The starting design is an 83-residue minibinder that lays two of its helices, helix 1 and helix 4, against a response regulator transcription factor from Phycisphaerae. The target sequence may cover only one domain of that protein.

Target: MDAMKILVAEDEVEFRQTLGVFLSKHGYCPICVEDGYQALDFAIRERPDLLLLDVHMPAGDGFGVHERVVKHPELTAKPVIFMTHDPSPEVERIAEEHGAIALMHKPFDLVDLLAKIKSALDHGVAEAA

Starting design: SRRRRGNMTGRERRRERRRERRMRRATLRRALALFREFGADVDEVLARNGLSPAILESDDPAEQRKVIRVLIAYLQKKLREEQ

Predicted starting complex, target first:
Amino acid sequence: MDAMKILVAEDEVEFRQTLGVFLSKHGYCPICVEDGYQALDFAIRERPDLLLLDVHMPAGDGFGVHERVVKHPELTAKPVIFMTHDPSPEVERIAEEHGAIALMHKPFDLVDLLAKIKSALDHGVAEAA
Amino acid sequence: SRRRRGNMTGRERRRERRRERRMRRATLRRALALFREFGADVDEVLARNGLSPAILESDDPAEQRKVIRVLIAYLQKKLREEQ
């Protein structure tokens, strides 16, 4: 079983579950968590191939989670996609500073998200091999 | 000068509720699109769960969440059956 693992950090239950079904339907292994502490814990435990992080979560924002993952001595850099409802240019700038593949402004098209994920994982897998 | 952060005003709370409603409605549309991708009859699944098709037009947050959960539970079951 070779399904790529995607960590999904999203505090809204129904959207998190919808993302899980969507990603599973498209051949990925979603690891769905509800807050920043779980996101960091499961990033370390599961070593996902891509991080899909909500910027604004209770108990730890997505930028903070990513910073801790990048600084973690046992984790390697993985593509990150941020999700946000905040339209401010400051969120865009911070996402760029984190090297994000994309910043998805809620509500966004799941087909567009899928395209970003495929691009990030297909290119990364080919280069690593 | 502005109020200290950490205390939301009534206007800020109303904006937050409107944002949540918009997101919930978008999630409902996404769940329905996924459901149709599986080729299932939404009215039939709603009926099996004791829900009228009219619930798809409801503005009640609890009813919208229930529809989403019913649809997602069905899709999760279908995914398990396809494996």
């Amino acid at each position: 079983m070779d399904a790529m693992k995607i960590l999904v950090a999203e505090d809204e239950v129904e959207f998190r579950q919808t993302l899980g079904v969507f990603l599973s339907k498209h051949g990925y292994c979603p690891i769905c968590v509800e807050d920043g502490y779980q996101a960091l814990d499961f990033a370390i435990r599961e070593r996902p191939d891509l991080l899909l992080l909500d910027v604004h979560m209770p108990a730890g924002d997505g930028f903070g989670v990513h910073e801790r993952v990048v600084k973690h001595p046992e984790l390697t850099a993985k593509p990150v996609i941020f999700m946000t409802h905040d339209p401010s240019p400051e969120v865009e700038r911070i996402a760029e500073e984190h090297g994000a593949i994309a910043l998805m402004h809620k509500p966004f098209d799941l087909v567009d998200l899928l395209a970003k994920i495929k691009s990030a994982l297909d290119h990364g897998v080919a280069e690593a091999a | 000068s502005r109020r200290r952060r950490g205390n939301m005003t009534g206007r800020e709370r109303r904006r937050e509720r409107r944002r949540e409603r918009r997101m919930r409605r978008a999630t409902l549309r996404r769940a329905l699109a996924l459901f149709r991708e599986f080729g299932a009859d939404v009215d039939e699944v709603l009926a099996r769960n004791g829900l009228s098709p009219a619930i798809l037009e409801s503005d009640d947050p609890a009813e919208q969440r229930k529809v989403i959960r019913v649809l997602i539970a069905y899709l999760q079951k279908k995914l398990r059956e396809e494996q």

Every structure described here is computed rather than measured, as is every gain, loss or lack of change.

Binder helix 1 runs from a group of target loops onto a helical face. Its R19 hydrogen-bonds to target H85, while M23, A26 and T27 cover the patch around target E14, F15, K106 and P107. Binder R30 lies against target F15 and L110, and farther along, binder L34 and F38 meet target F22 and K25. On helix 4, binder R65, I68 and R69 surround target E14. Binder I72, L75, Q76 and L79 then follow the target helix from Q17 to K25, all of them touching V21.

The first candidate carries L79E in binder helix 4 and ranks far worse than the starting design, which is the initial baseline. The leucine rests against target V21, S24 and K25, whereas the glutamate version cannot be placed on the target with confidence. A nearby lysine might seem to invite an acid, but the cost of putting a charge against V21 probably outweighs that attraction.

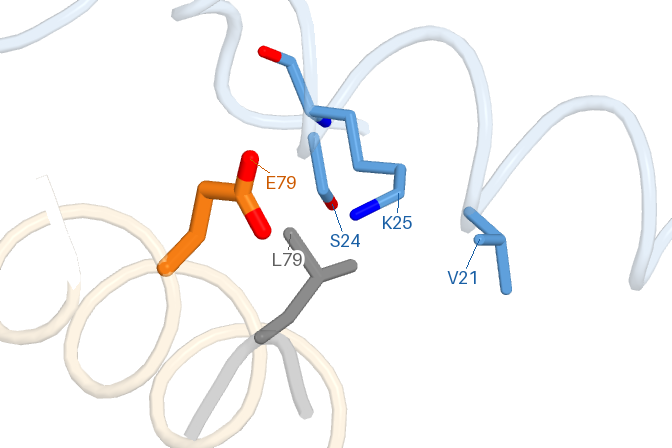
Binder L79E beside target V21, S24 and K25, with the old side chain in gray, the new one in orange and target residues in blue. The close-ups each come from a single predicted structure, whose polar contacts are dashed; the text follows the consensus of the predictions, so the two can differ.

E37H, in binder helix 1, also ranks far worse than the baseline. The glutamate only grazes target K25 and H26, yet with histidine there is no reliable model of the complex. Losing a negative charge near K25 may matter, although such light contacts do not explain the size of the drop.

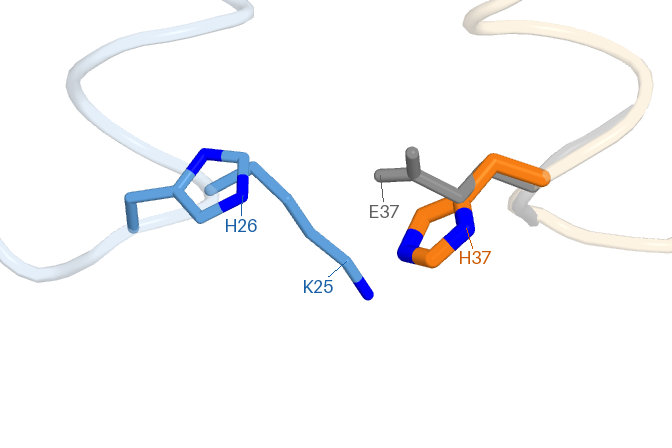
Binder E37H with target K25 and H26.

With R69H in helix 4, the design ranks worse. The arginine lies against target E14 and forms a salt bridge with it, while histidine makes only glancing contact with target V13, E14 and Q17. Being shorter and mostly uncharged, histidine likely has neither the reach nor the charge to keep that pairing.

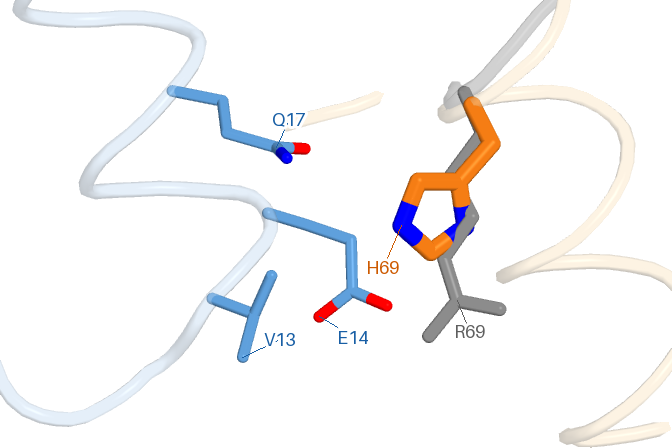
Binder R69H with target V13, E14 and Q17.

A candidate combining L75F, Q76M and L79A ranks far worse. All three original binder residues touch target V21, and once they are replaced the binder has no dependable position. A bulkier ring at 75 and a much smaller side chain at 79 could spoil the fit around that valine, but the three effects cannot be separated.

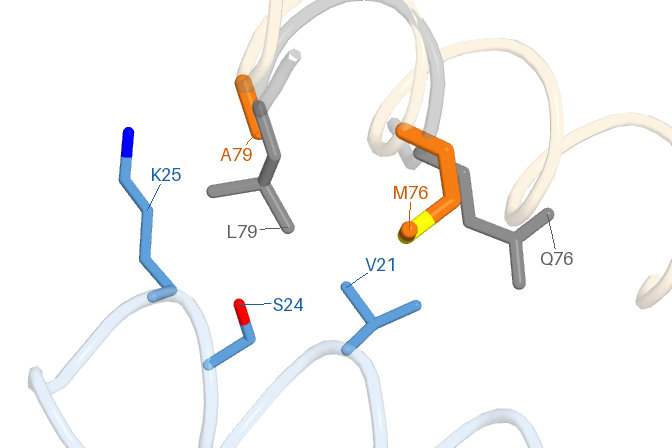
Binder Q76M and L79A with target V21, S24 and K25.

E82Q, near the binder's C terminus, leaves the ranking about the same. Neither side chain keeps a consistent contact with the target. A salt bridge appears elsewhere, between binder E37 and target K25, but brings no clear benefit, and the starting design remains the baseline.

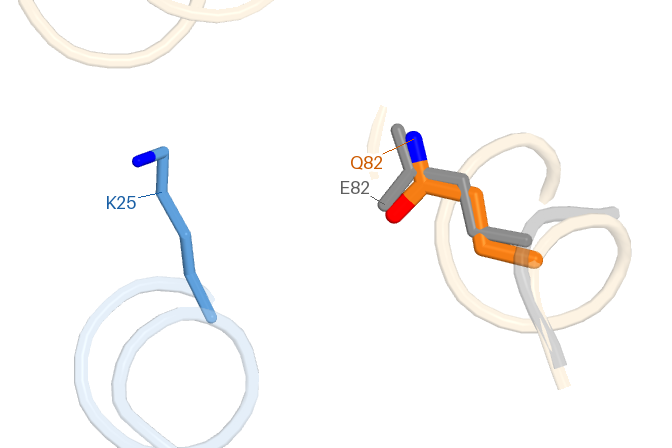
Binder E82Q with target K25.

The charge reversal R65D in helix 4 ranks far worse. Both side chains sit against target E14, but the aspartate brings its negative charge close to that of the glutamate, so repulsion is the likely cause. Taken with R69H, this suggests that the charges around target E14 matter considerably.

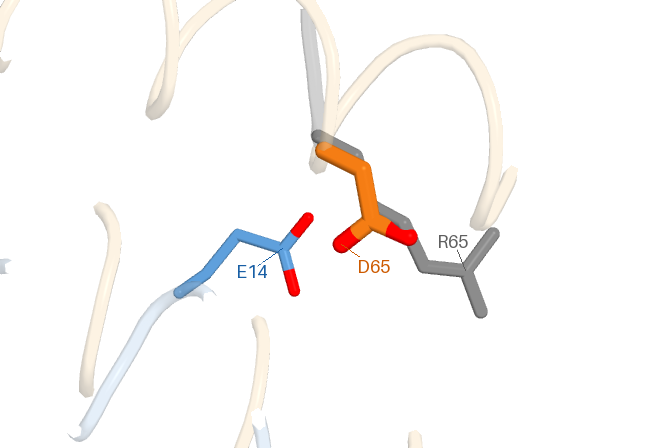
Binder R65D with target E14.

Pairing T9S in a binder loop with L79V in helix 4 gives a candidate that ranks better. Position 9 has no lasting contact with the target in either form. Valine at 79 keeps the leucine's contacts with target V21 and S24 and gives up the one with K25.

The surrounding interface shifts as well. Binder E37 gains a hydrogen bond to target H26, and binder R30 reaches target T18. Binder I72 trades target T18 and V21 for E14, which binder R65 no longer touches. A shorter side chain that is still nonpolar may let the helices settle differently, though L79V is not tested apart from T9S. Both substitutions enter the baseline.

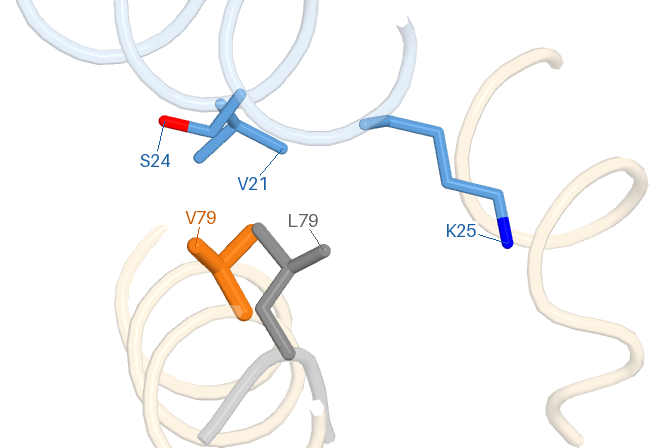
Binder L79V with target V21, S24 and K25.

Against this new baseline, the helix 1 substitutions L34F, E37G and F38H together rank far worse. Beforehand, binder L34 touches target V21 and F22, binder E37 hydrogen-bonds to target H26, and binder F38 lies on target V21 and K25. Afterward, no trustworthy arrangement emerges. Crowding at 34, a helix-weakening glycine at 37 and a more polar ring at 38 are all plausible contributors.

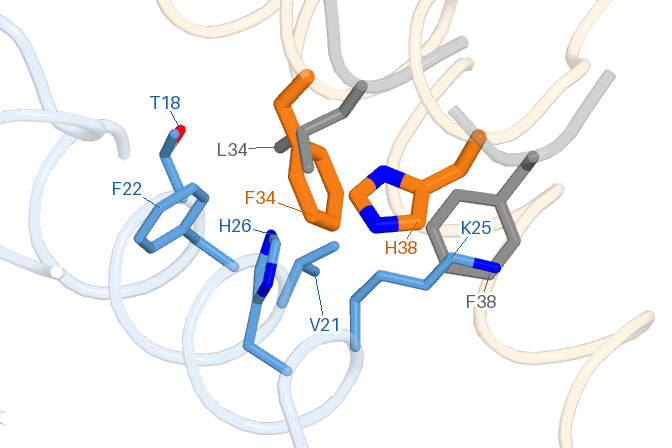
Binder L34F and F38H, laid onto the earlier design's pose, with target T18, V21, F22, K25 and H26.

The candidate with R22M, Q76S and E82Y likewise ranks far worse. In the baseline, binder R22 rests on target P107, binder Q76 meets target Q17, and binder E82 now forms a salt bridge with target K25. The candidate's placement is too uncertain to read contacts from. Tyrosine cannot keep the salt bridge and serine has less reach than glutamine, but no single substitution can be blamed.

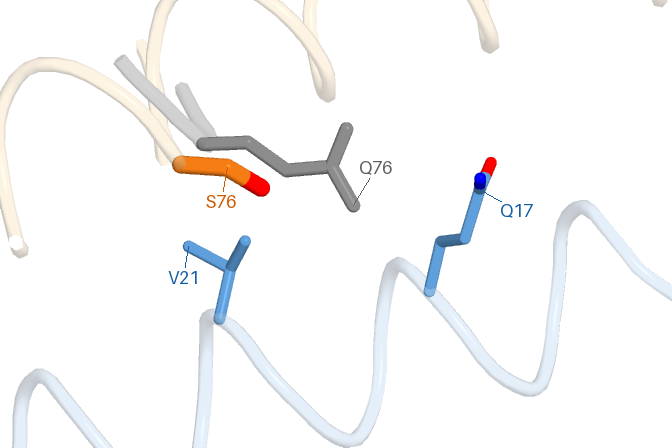
Binder Q76S with target Q17 and V21.

R19N and E37I, at opposite ends of the contact surface of helix 1, make the design rank far worse. Asparagine at 19 loses the arginine's contact with target H85. Isoleucine at 37 leans on target K25 but cannot supply the glutamate's hydrogen bond to H26. Either loss could be responsible, and the added nonpolar contact apparently does not compensate.

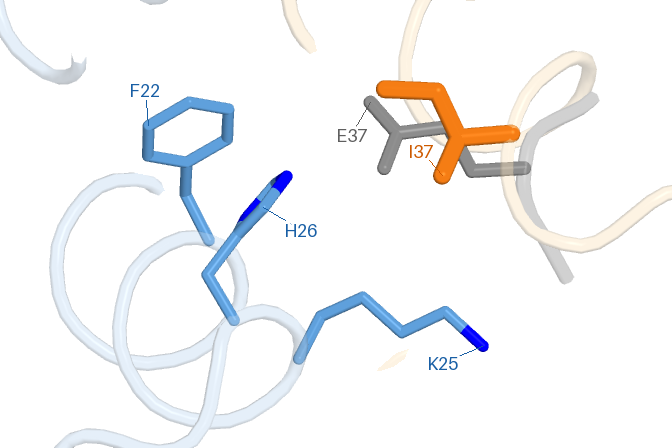
Binder E37I with target F22, K25 and H26.

On its own, R30M in helix 1 ranks better. The arginine lies across target F15, T18 and L110 and hydrogen-bonds to the backbone of target F108. Methionine keeps the same packing partners without the hydrogen bond, and binder M23 picks up a contact with target F15. The site is largely hydrophobic, so a flexible, uncharged side chain probably fills it without the cost of partly burying a charge. R30M joins T9S and L79V in the baseline.

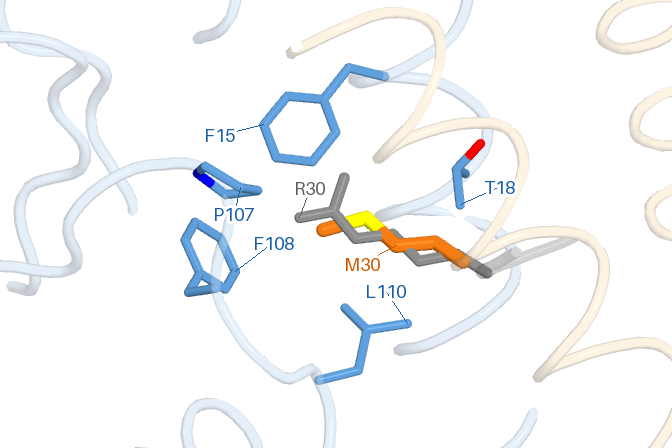
Binder R30M with target F15, T18, P107, F108 and L110.

When R29I, A31Y and I68L are made together, the candidate ranks far worse. In the baseline, binder R29 has no regular target partner, A31 just brushes target T18, and I68 sits against target E14. The altered binder finds no convincing position. Tyrosine may be too large for the space at 31, or leucine's different branching may fit poorly at 68, and an effect from position 29 cannot be excluded.

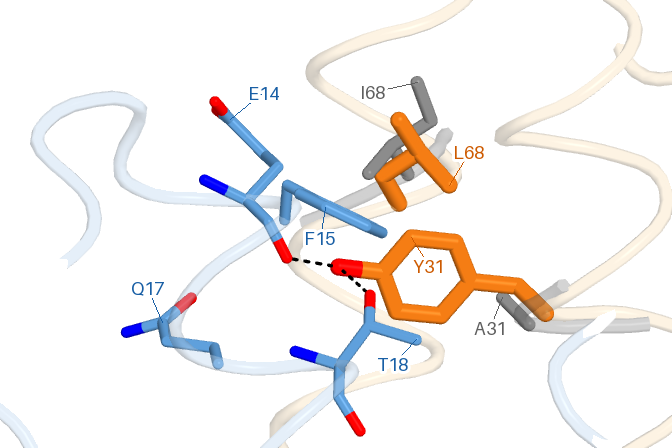
Binder A31Y and I68L with target E14, F15, Q17 and T18.

R2S with E37Y ranks worse. Binder position 2 makes no sustained target contact before or after. The tyrosine spreads over target F22, K25 and H26, but the hydrogen bond to H26 is gone. As the histidine, glycine and isoleucine candidates also suggest, position 37 seems to need glutamate's charge or hydrogen bonding more than extra contact area.

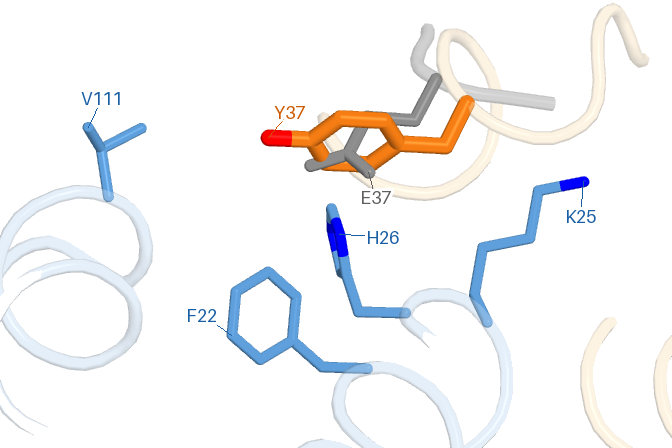
Binder E37Y with target F22, K25, H26 and V111.

A candidate carrying R2K and R22Q ranks about level with the baseline and is not kept. Binder position 2 stays out of the interface, and glutamine at 22 rests on target P107 as arginine does. That contact appears not to require a positive charge.

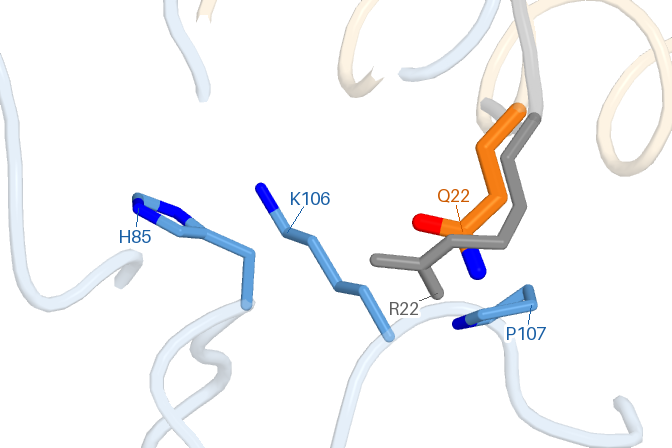
Binder R22Q with target H85, K106 and P107.

R2Q alone makes no real difference to the ranking, so the baseline stands. Neither arginine nor glutamine engages the target in any persistent way, which fits a loop position that tolerates polar replacements.

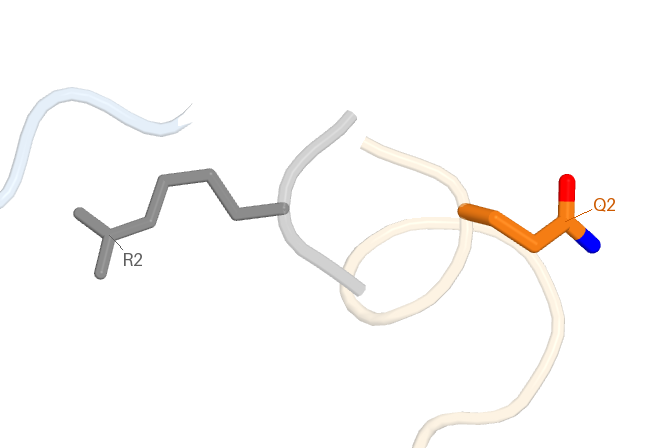
Binder R2Q, with the old binder laid onto the new pose and no target residue near enough to be drawn.

With T27I and A31L in helix 1 and A47E in helix 2, the design ranks better, and all three are kept. Isoleucine at 27 retains the threonine's contact with target E14 and adds F15. Leucine at 31 settles against target T18, which alanine scarcely reaches, while position 47 has no stable target contact in either form. Elsewhere, binder F38 gains contact with target V21, and binder M23 loses target K106.

Fuller nonpolar packing around target F15 and T18 is the likeliest explanation, although none of the substitutions is isolated. The contrast with the A31Y candidate hints that position 31 has room for leucine but not tyrosine, with the caution that both arrive alongside other changes.

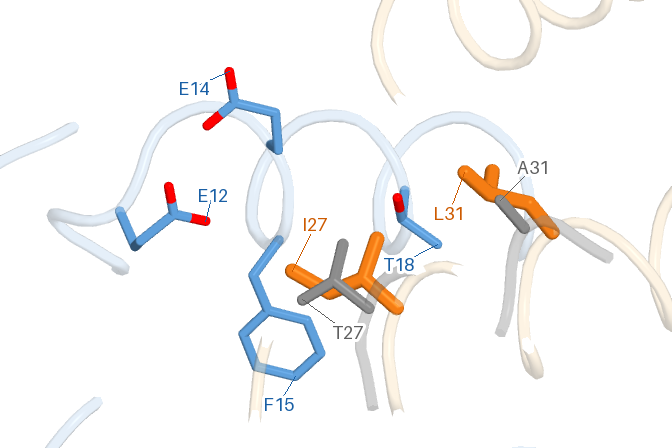
Binder T27I and A31L with target E12, E14, F15 and T18.

This candidate is the best overall. It carries T9S, T27I, R30M, A31L, A47E and L79V, ranks far better than the starting design, and has a confidently predicted interface.

Final design: SRRRRGNMSGRERRRERRRERRMRRAILRMLLALFREFGADVDEVLERNGLSPAILESDDPAEQRKVIRVLIAYLQKKVREEQ

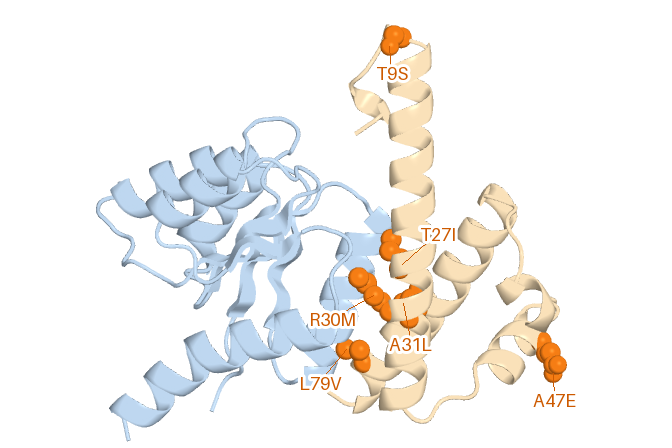
The whole final complex, with the target in pale blue, the binder in pale orange and the side chains that differ from the start as orange spheres.

The predictions favor a binder with a nonpolar center over target F15, T18, P107 and L110, supplied here by binder M23, A26, I27, M30 and L31. The clearest evidence is at position 30, where methionine is preferred to arginine even at the price of a hydrogen bond. A second nonpolar cluster, binder L34, F38, L75 and V79, surrounds target V21. Position 79 appears best served by a compact aliphatic side chain, and glutamate there should be avoided. Candidates that add an aromatic ring at 31, 34 or 75 all rank far worse, though always in company with other substitutions.

Around these patches, the predictions favor matched polar partners. Target E14 is best met by binder R69, flanked by I68 and I72, with no acid at binder position 65. Near target K25 and H26, glutamate at binder position 37 is favored over every replacement tried. Binder R19 against target H85 and binder E82 against target K25 are reasonable to keep, on weaker evidence: the candidates that lose them and rank worse carry other changes, and E82Q is neutral in the starting design. Binder positions 2 and 22 accept the conservative polar replacements tried, with no predicted gain.